# A minibinder against ribosomal-protein-alanine N-acetyltransferase

Target, the enzyme from Bacillales: MDQYKIKLMNDHDARIIAKWAYEAPYDFYNMENDPEDLEELLDSEARKDAYYSVFDEQNRLIGFFCFDEQIETVEIGLGMRPDLTGKGAGEAFLNAGLSFAQEKFKKPHFSLAVATFNKRALKVYERAGFEIEETVMVKTNGGVYPFYSMVLTEEKA

Starting binder, 73 residues: SAAGEVFTLRFYEAGPGQRPRPASVIRIELTPENAEEVYAFLREISANAESREELSREVRRLWAAVEELLGLS

The two are predicted to dock like this:
């Protein structure tokens, strides 16, 4: 059983995460593709208390979460280190972030979005209990892409 | 017939690993006169979807309405 440690992101971690590059087609998610989001990541004042680094038992940086606390919902952004993706660790990674956010924010709902082409992530989210609420059209990477907006409610039947 | 109906298309922006945020709203009054231009626009914004089922609800509604007006349905 993997043990993950989740800590407020510092500048050192942010600079490492900013350089992560994924293999096609997941290079869609490279941070350099959106300079404004990259600038937010690299500026500690802009990150505030929303960004968290995730470490394994060997204290290696393996991913991050971004949490946006709303009235009834925590909206989640996330990413795993490129070399760890596609190896079956996604559900455990996600569940660690959900447990952390549930304890910290105590909201009844979580939400996230995933590009519809990203079947790998979609399966991970569905296994964790997320359900598609709607599809939204997102301008990114010089084009328009459909994303699933997904929601998880803690009182699942 | 959806001739004269106004469609509201919502677009979002998101960086990698980030939640989408509202970016723009486009309002289209569908008419027989603009149906071909709207059809071309729909093809453009749907280019990265594997099927229409993956598109947002309002984009799907506009597709159906445009095809009806153009006699393609």
């Amino acid at each position: 059983m993997d043990q993950y440690k989740i800590k407020l992101m510092n500048d050192h971690d942010a600079r490492i995460i900013a350089k992560w590059a994924y293999e096609a087609p997941y290079d869609f998610y490279n941070m350099e593709n959106d300079p404004e989001d990259l600038e937010e990541l690299l500026d500690s004042e802009a990150r505030k208390d929303a960004y968290y680094s995730v470490f394994d038992e060997q204290n290696r940086l393996i991913g991050f979460f971004c949490f946006d606390e709303q009235i009834e919902t925590v909206e989640i952004g996330l990413g795993m280190r490129p070399d760890l993706t596609g190896k079956g660790a996604g559900e455990a990674f996600l569940n660690a972030g959900l447990s952390f956010a549930q304890e910290k924010f105590k909201k009844p709902h979580f939400s996230l979005a995933v590009a519809t082409f990203n079947k790998r992530a979609l399966k991970v989210y569905e296994r964790a209990g997320f359900e598609i609420e709607e599809t939204v059209m997102v301008k990114t990477n010089g084009g328009v892409y459909p994303f699933y907006s997904m929601v998880l409610t803690e009182e699942k039947a | 017939s959806a001739a004269g109906e106004v469609f509201t298309l919502r677009f979002y922006e998101a960086g990698p690993g980030q939640r989408p945020r509202p970016a723009s709203v486009i309002r289209i009054e569908l008419t027989p006169e603009n149906a071909e231009e709207v059809y071309a626009f729909l093809r453009e914004i749907s280019a990265n979807a594997e099927s229409r089922e993956e598109l947002s609800r309002e984009v799907r509604r506009l597709w159906a309405a445009v095809e009806e007006l153009l006699g393609l349905s």

The site centered on the target strand running from Thr135 to Thr140. Binder Tyr12 paired with it through backbone hydrogen bonds to Met137 and Lys139, while binder Phe11, Leu55 and Ser56 gathered around target Met137. On one side, the binder loop spanning residues 14 to 20 reached a region of aromatic and acidic target residues, including Tyr29, Tyr51, Asp68 and Glu75. Elsewhere, a second binder loop carrying Asn48, Ala49 and Glu54 met target Val144 to Pro146, Thr116 and Lys119.

All structures and binding effects described here were predicted, and experiments might show otherwise.

1. Pro16→Gly + Pro32→Glu was computed to be favorable and became the running best. Binder Pro16 had rested against target Tyr29 and Met31, whereas the glycine formed a backbone hydrogen bond to target Asp37. Binder Arg19 gained a salt bridge to target Glu40, and binder Gly17 lost its backbone bond to target Leu78. A more flexible loop may have settled better into the site. Helical position 32 made no lasting contact in either form, although its contribution was not tested separately.

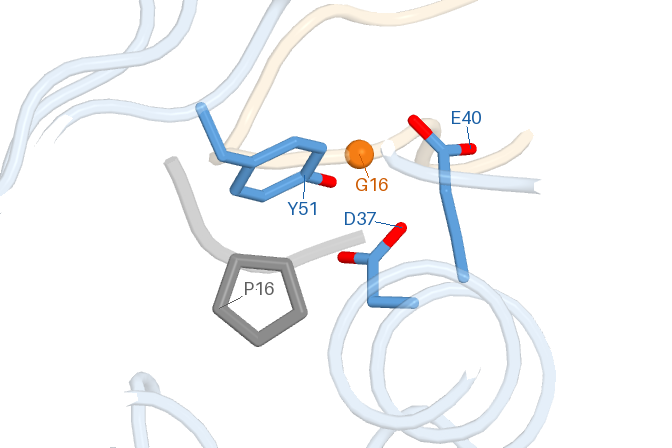
Pro16→Gly near target Asp37, Glu40 and Tyr51, with the old binder laid onto the new pose, the old residue in gray, the new in orange and the target's in blue. In every panel, a dashed line is a polar contact in that particular model; the text follows the consensus of the predictions, so the two can differ.

2. Gly17→Phe + Ser56→Tyr was computed to be unfavorable. Binder Gly17 had only grazed the target, while the phenylalanine lay against target Met31, Leu41, Tyr51, Phe64 and Cys66. Tyrosine at 56 kept the contact with target Met137, and binder Arg19 lost its bridge to target Glu40. The added bulk may have strained either loop despite the larger nonpolar contact.

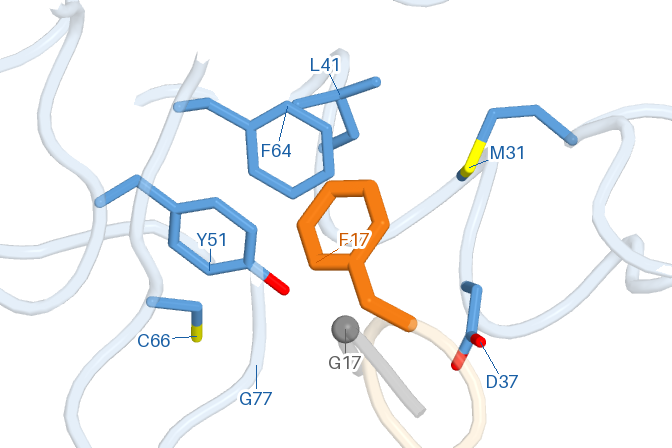
Gly17→Phe among target Met31, Leu41, Tyr51, Phe64 and Cys66.

3. Ser24→Glu, in the binder's second strand, was computed to be neutral and was not kept. A hydrogen bond to target Lys139 became a salt bridge with the same residue. The cost of taking water from the charges may have offset their attraction.

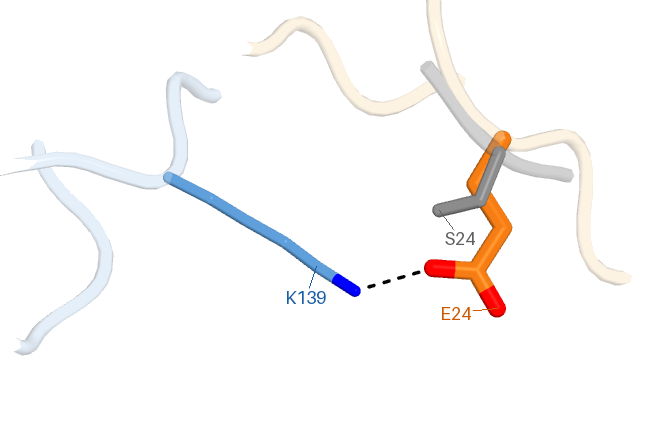
Ser24→Glu beside target Lys139.

4. For Arg21→Lys, also in the second strand, the computed effect was negligible, and arginine stayed. It had formed salt bridges with target Asp68 and Glu75, whereas lysine found no persistent partner. Those bridges apparently added little on balance.

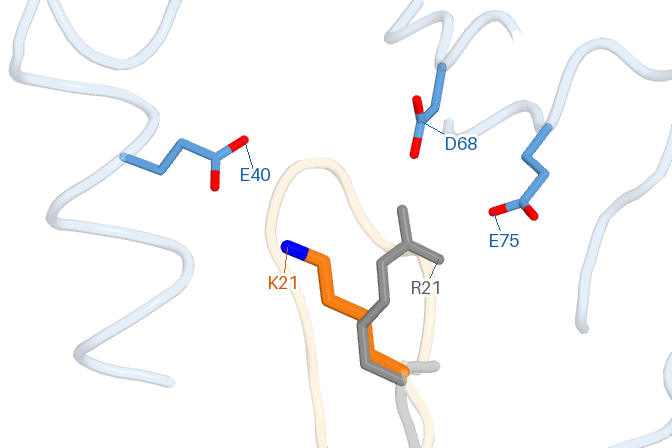
Arg21→Lys with target Glu40, Asp68 and Glu75.

5. Asn48→Val was computed to be strongly unfavorable. Both side chains touched target Tyr145, but only asparagine could hydrogen-bond to the backbone of target Val144. That bond probably anchored the binder loop, which may also have accommodated a branched residue poorly. A new salt bridge from binder Arg10 to target Glu134 did not compensate.

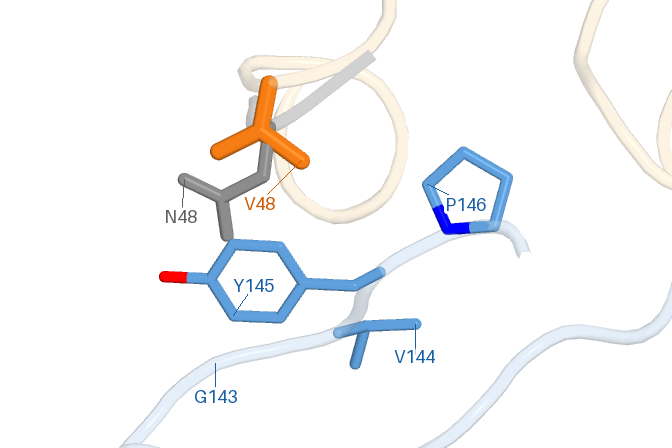
Asn48→Val alongside target Gly143, Val144, Tyr145 and Pro146.

6. The candidate carrying Arg10→Met was computed to be level with the running best and was set aside. Either residue at this first-strand position merely brushed target Met137. Binder Ala14 picked up a contact with target Asp34 and binder Ser24 lost its bond to target Lys139, with no evident net effect.

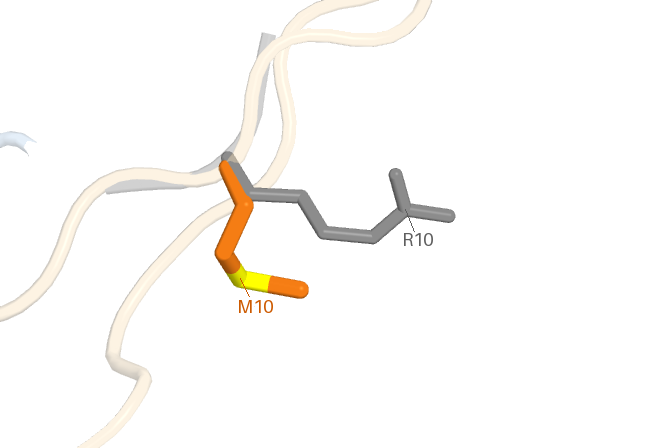
Arg10→Met, with no target residue near enough to be drawn.

7. Together, Glu54→Ile + Leu55→Asp were computed to be highly unfavorable. Binder Glu54 had made a hydrogen bond to target Thr116 and a salt bridge to Lys119, and binder Leu55 had leaned on target Met137. The candidate could not be placed reliably on the target, so its contacts were unknown. Putting a carboxylate beside the methionine was a plausible liability, but neither edit was tested alone.

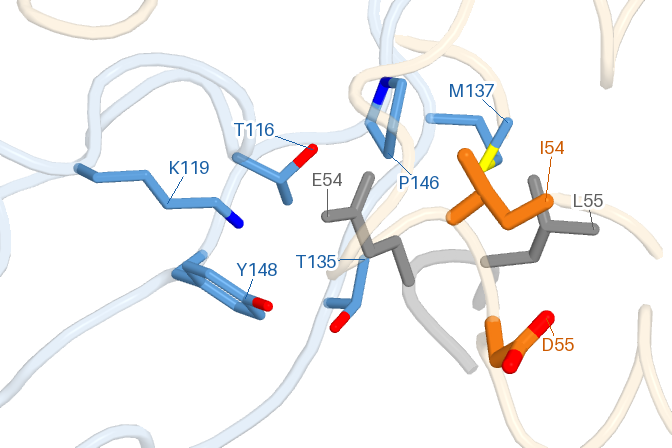
Glu54→Ile + Leu55→Asp laid onto the earlier design's pose, near target Thr116, Lys119 and Met137.

8. Phe11→Gln + Ile45→Tyr made no appreciable computed difference, and neither edit was retained. In the first strand, binder Phe11 had touched target Met137, Lys139 and Val144; glutamine kept only Lys139. In the first helix, tyrosine at 45 preserved isoleucine's contact with target Val144 and also reached Met137. One ring may thus have covered the surface that the other vacated.

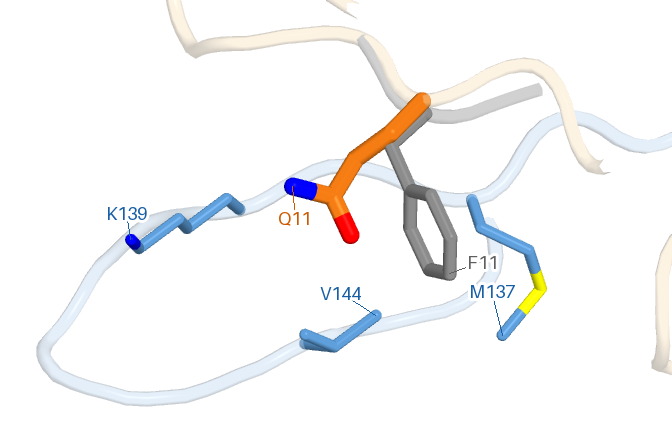
Phe11→Gln with target Met137, Lys139 and Val144.

9. Phe11→Asp was computed to be very unfavorable. Aspartate kept only a glancing contact with target Met137, and binder Ser24 lost its bond to target Lys139. A short, charged side chain presumably left the nonpolar patch uncovered, this time with no tyrosine at 45 to stand in.

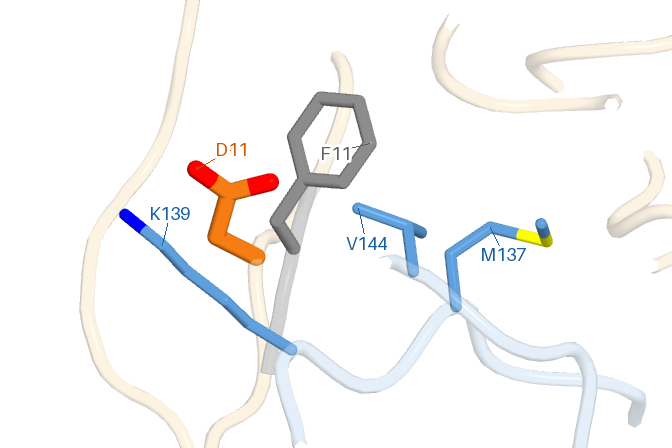
Phe11→Asp with target Met137, Lys139 and Val144.

10. The computed effect of Gly16→Phe + Arg19→Glu was unfavorable. Phenylalanine kept the backbone bond to target Asp37 and added contacts with Met31, Leu41, Tyr51 and Phe64. Glutamate at 19 gave up the bridge to target Glu40 and, although it hydrogen-bonded to target Ser111 and the Leu112 backbone, sat close to target Glu75. Repulsion between the carboxylates, or the loss of glycine's flexibility, could have outweighed the gains.

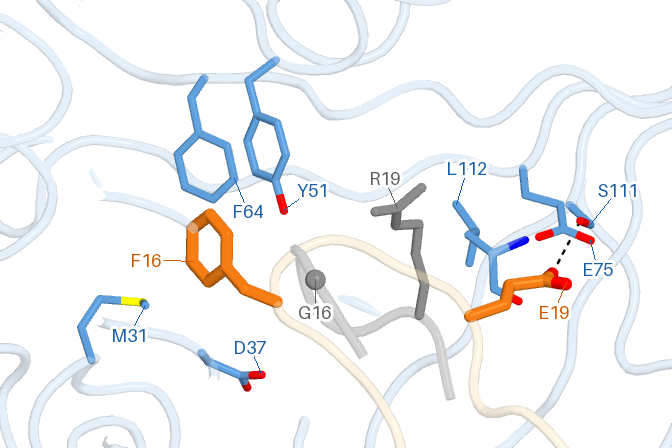
Gly16→Phe + Arg19→Glu among target Met31, Asp37, Tyr51, Phe64, Glu75, Ser111 and Leu112.

11. Phe11→Trp + Ser56→Thr was computed to be unfavorable by a wide margin. Tryptophan held on to target Met137 but lost Lys139 and Val144, and binder Ser24 no longer bonded to that lysine. Threonine spread from target Met137 onto Thr135 and Val136. The larger ring may have fitted the patch poorly, though the threonine could also have been responsible.

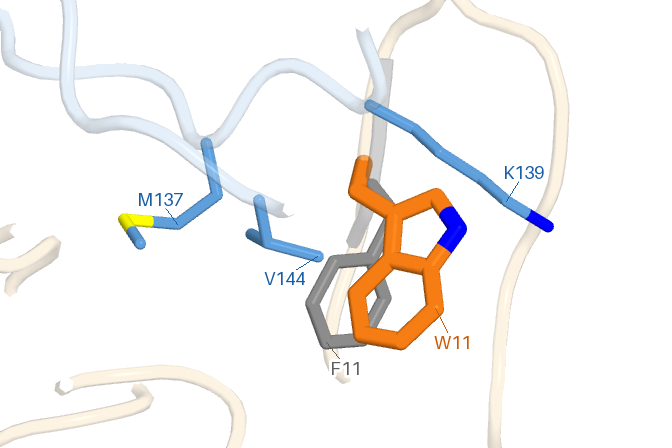
Phe11→Trp with target Met137, Lys139 and Val144.

12. Glu54→His was computed to be neutral, leaving the running best unchanged. Histidine still touched target Thr116 but lost both the hydrogen bond to it and the bridge to Lys119, while binder Glu50 gained a contact with target Phe117. The glutamate's polar bonds therefore seemed dispensable, and their loss alone was unlikely to explain candidate 7.

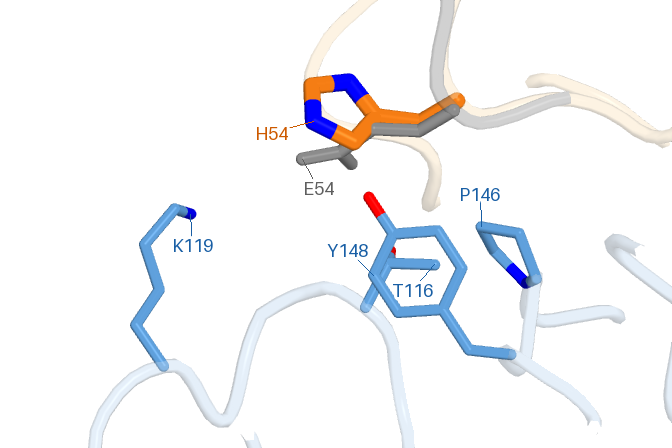
Glu54→His near target Thr116, Lys119, Pro146 and Tyr148.

13. With Tyr12→Phe + Ser56→Leu, the computed result was strongly unfavorable. Phenylalanine preserved the strand pairing and the contacts with target Val136 and Val138, and leucine touched target Met137 as serine had. The contacts did not explain the result.

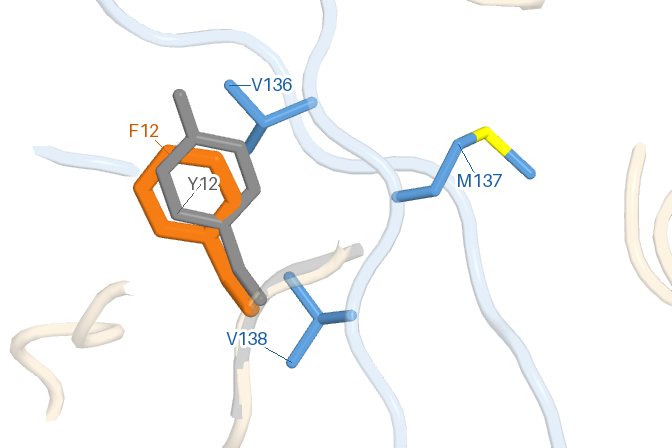
Tyr12→Phe along target Val136, Met137 and Val138.

14. Ala49→Phe was computed to be highly unfavorable. The binder's loop alanine had touched only target Pro146, whereas the ring also reached Met137, Val144 and Tyr145. It may have crowded a surface already occupied by binder Phe11, Ile45 and Asn48.

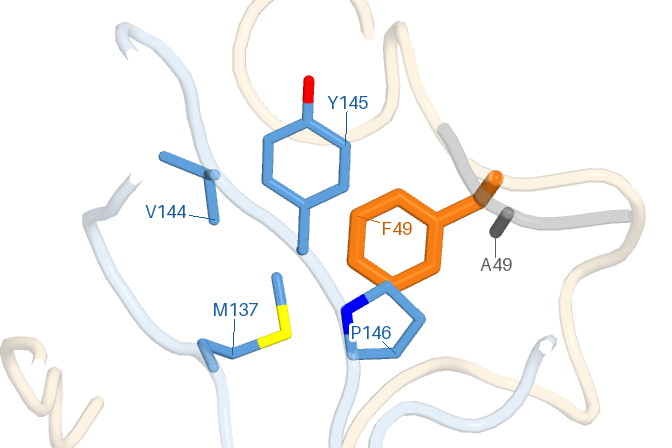
Ala49→Phe with target Met137, Val144, Tyr145 and Pro146.

15. Arg19→Ile was computed to be favorable and joined the edits of candidate 1 in the running best. Isoleucine gave up the bridge to target Glu40 and the contact with Asp68, but stayed against target Cys66, Glu75, Ile76 and Gly77. Neighboring binder Gln18 gained a contact with target Phe64. Despite the surrounding acids, this position seemed to reward compact nonpolar packing, perhaps because it avoided burying a charge of either sign.

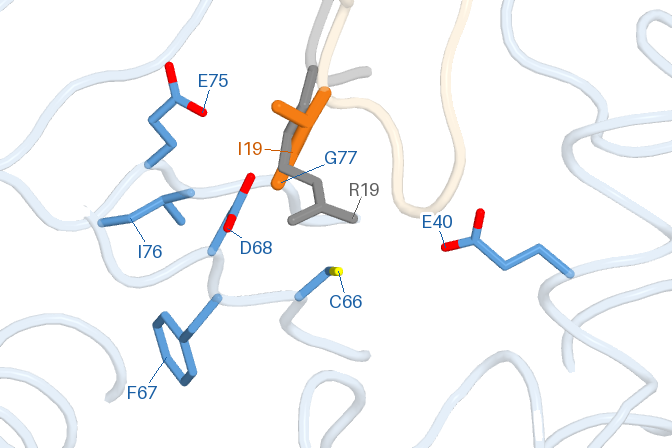
Arg19→Ile among target Glu40, Cys66, Asp68, Glu75, Ile76 and Gly77.

16. Gln18→Met + Ile45→Tyr was computed to be very unfavorable. Binder Gln18 had hydrogen-bonded to the backbone of target Tyr29 and touched Phe64; methionine lay against target Tyr29 and Met31 without that bond. Tyrosine at 45, like isoleucine, touched target Val144. Because the tyrosine had been tolerated in candidate 8, the lost bond was a likely cause, although here the new ring also had to coexist with binder Phe11.

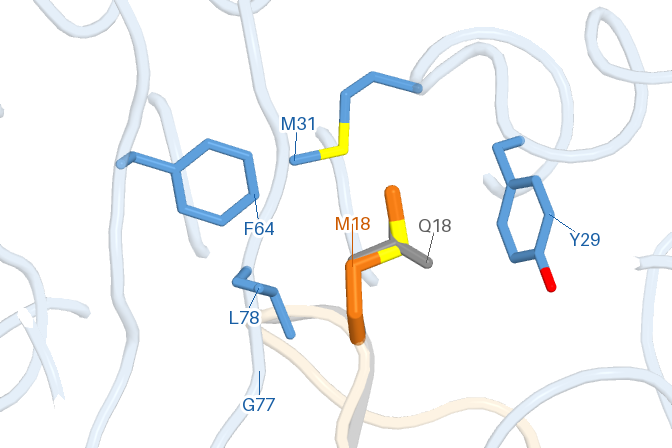
Gln18→Met near target Tyr29, Met31 and Phe64.

The best design overall was candidate 15, carrying Pro16→Gly + Arg19→Ile + Pro32→Glu. It was computed to be far more favorable than the starting binder, and its interface was predicted with confidence.

Final binder: SAAGEVFTLRFYEAGGGQIPRPASVIRIELTEENAEEVYAFLREISANAESREELSREVRRLWAAVEELLGLS

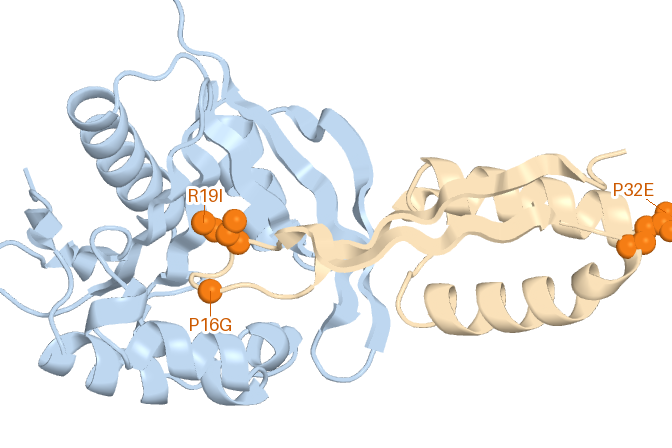
The whole final complex, with the target in pale blue, the binder in pale orange and the side chains that differ from the start as orange spheres.

The predictions favored a binder that paired with the target's Met137 to Lys139 strand through Tyr12 and covered the nonpolar patch at target Met137 and Val144 with Phe11, Ile45 and Leu55. Beside that patch, they favored a hydrogen-bonding asparagine at binder position 48 and a small residue at 49. Serine was the safest choice at 56, although its replacements were only tried in pairs. In the other binder loop, the preferred combination was glycine at 16 and 17, a glutamine at 18 able to bond to the target backbone, and a compact hydrophobic residue at 19. Binder positions 10, 21, 24 and 54 each tolerated an edit, and individual salt bridges seemed to matter little. The predictions argued against aspartate at 11 and a bulky ring at 49 and, less certainly, against acids at 19 and 55 and larger rings at 11, 16 and 17, even where these touched more of the target.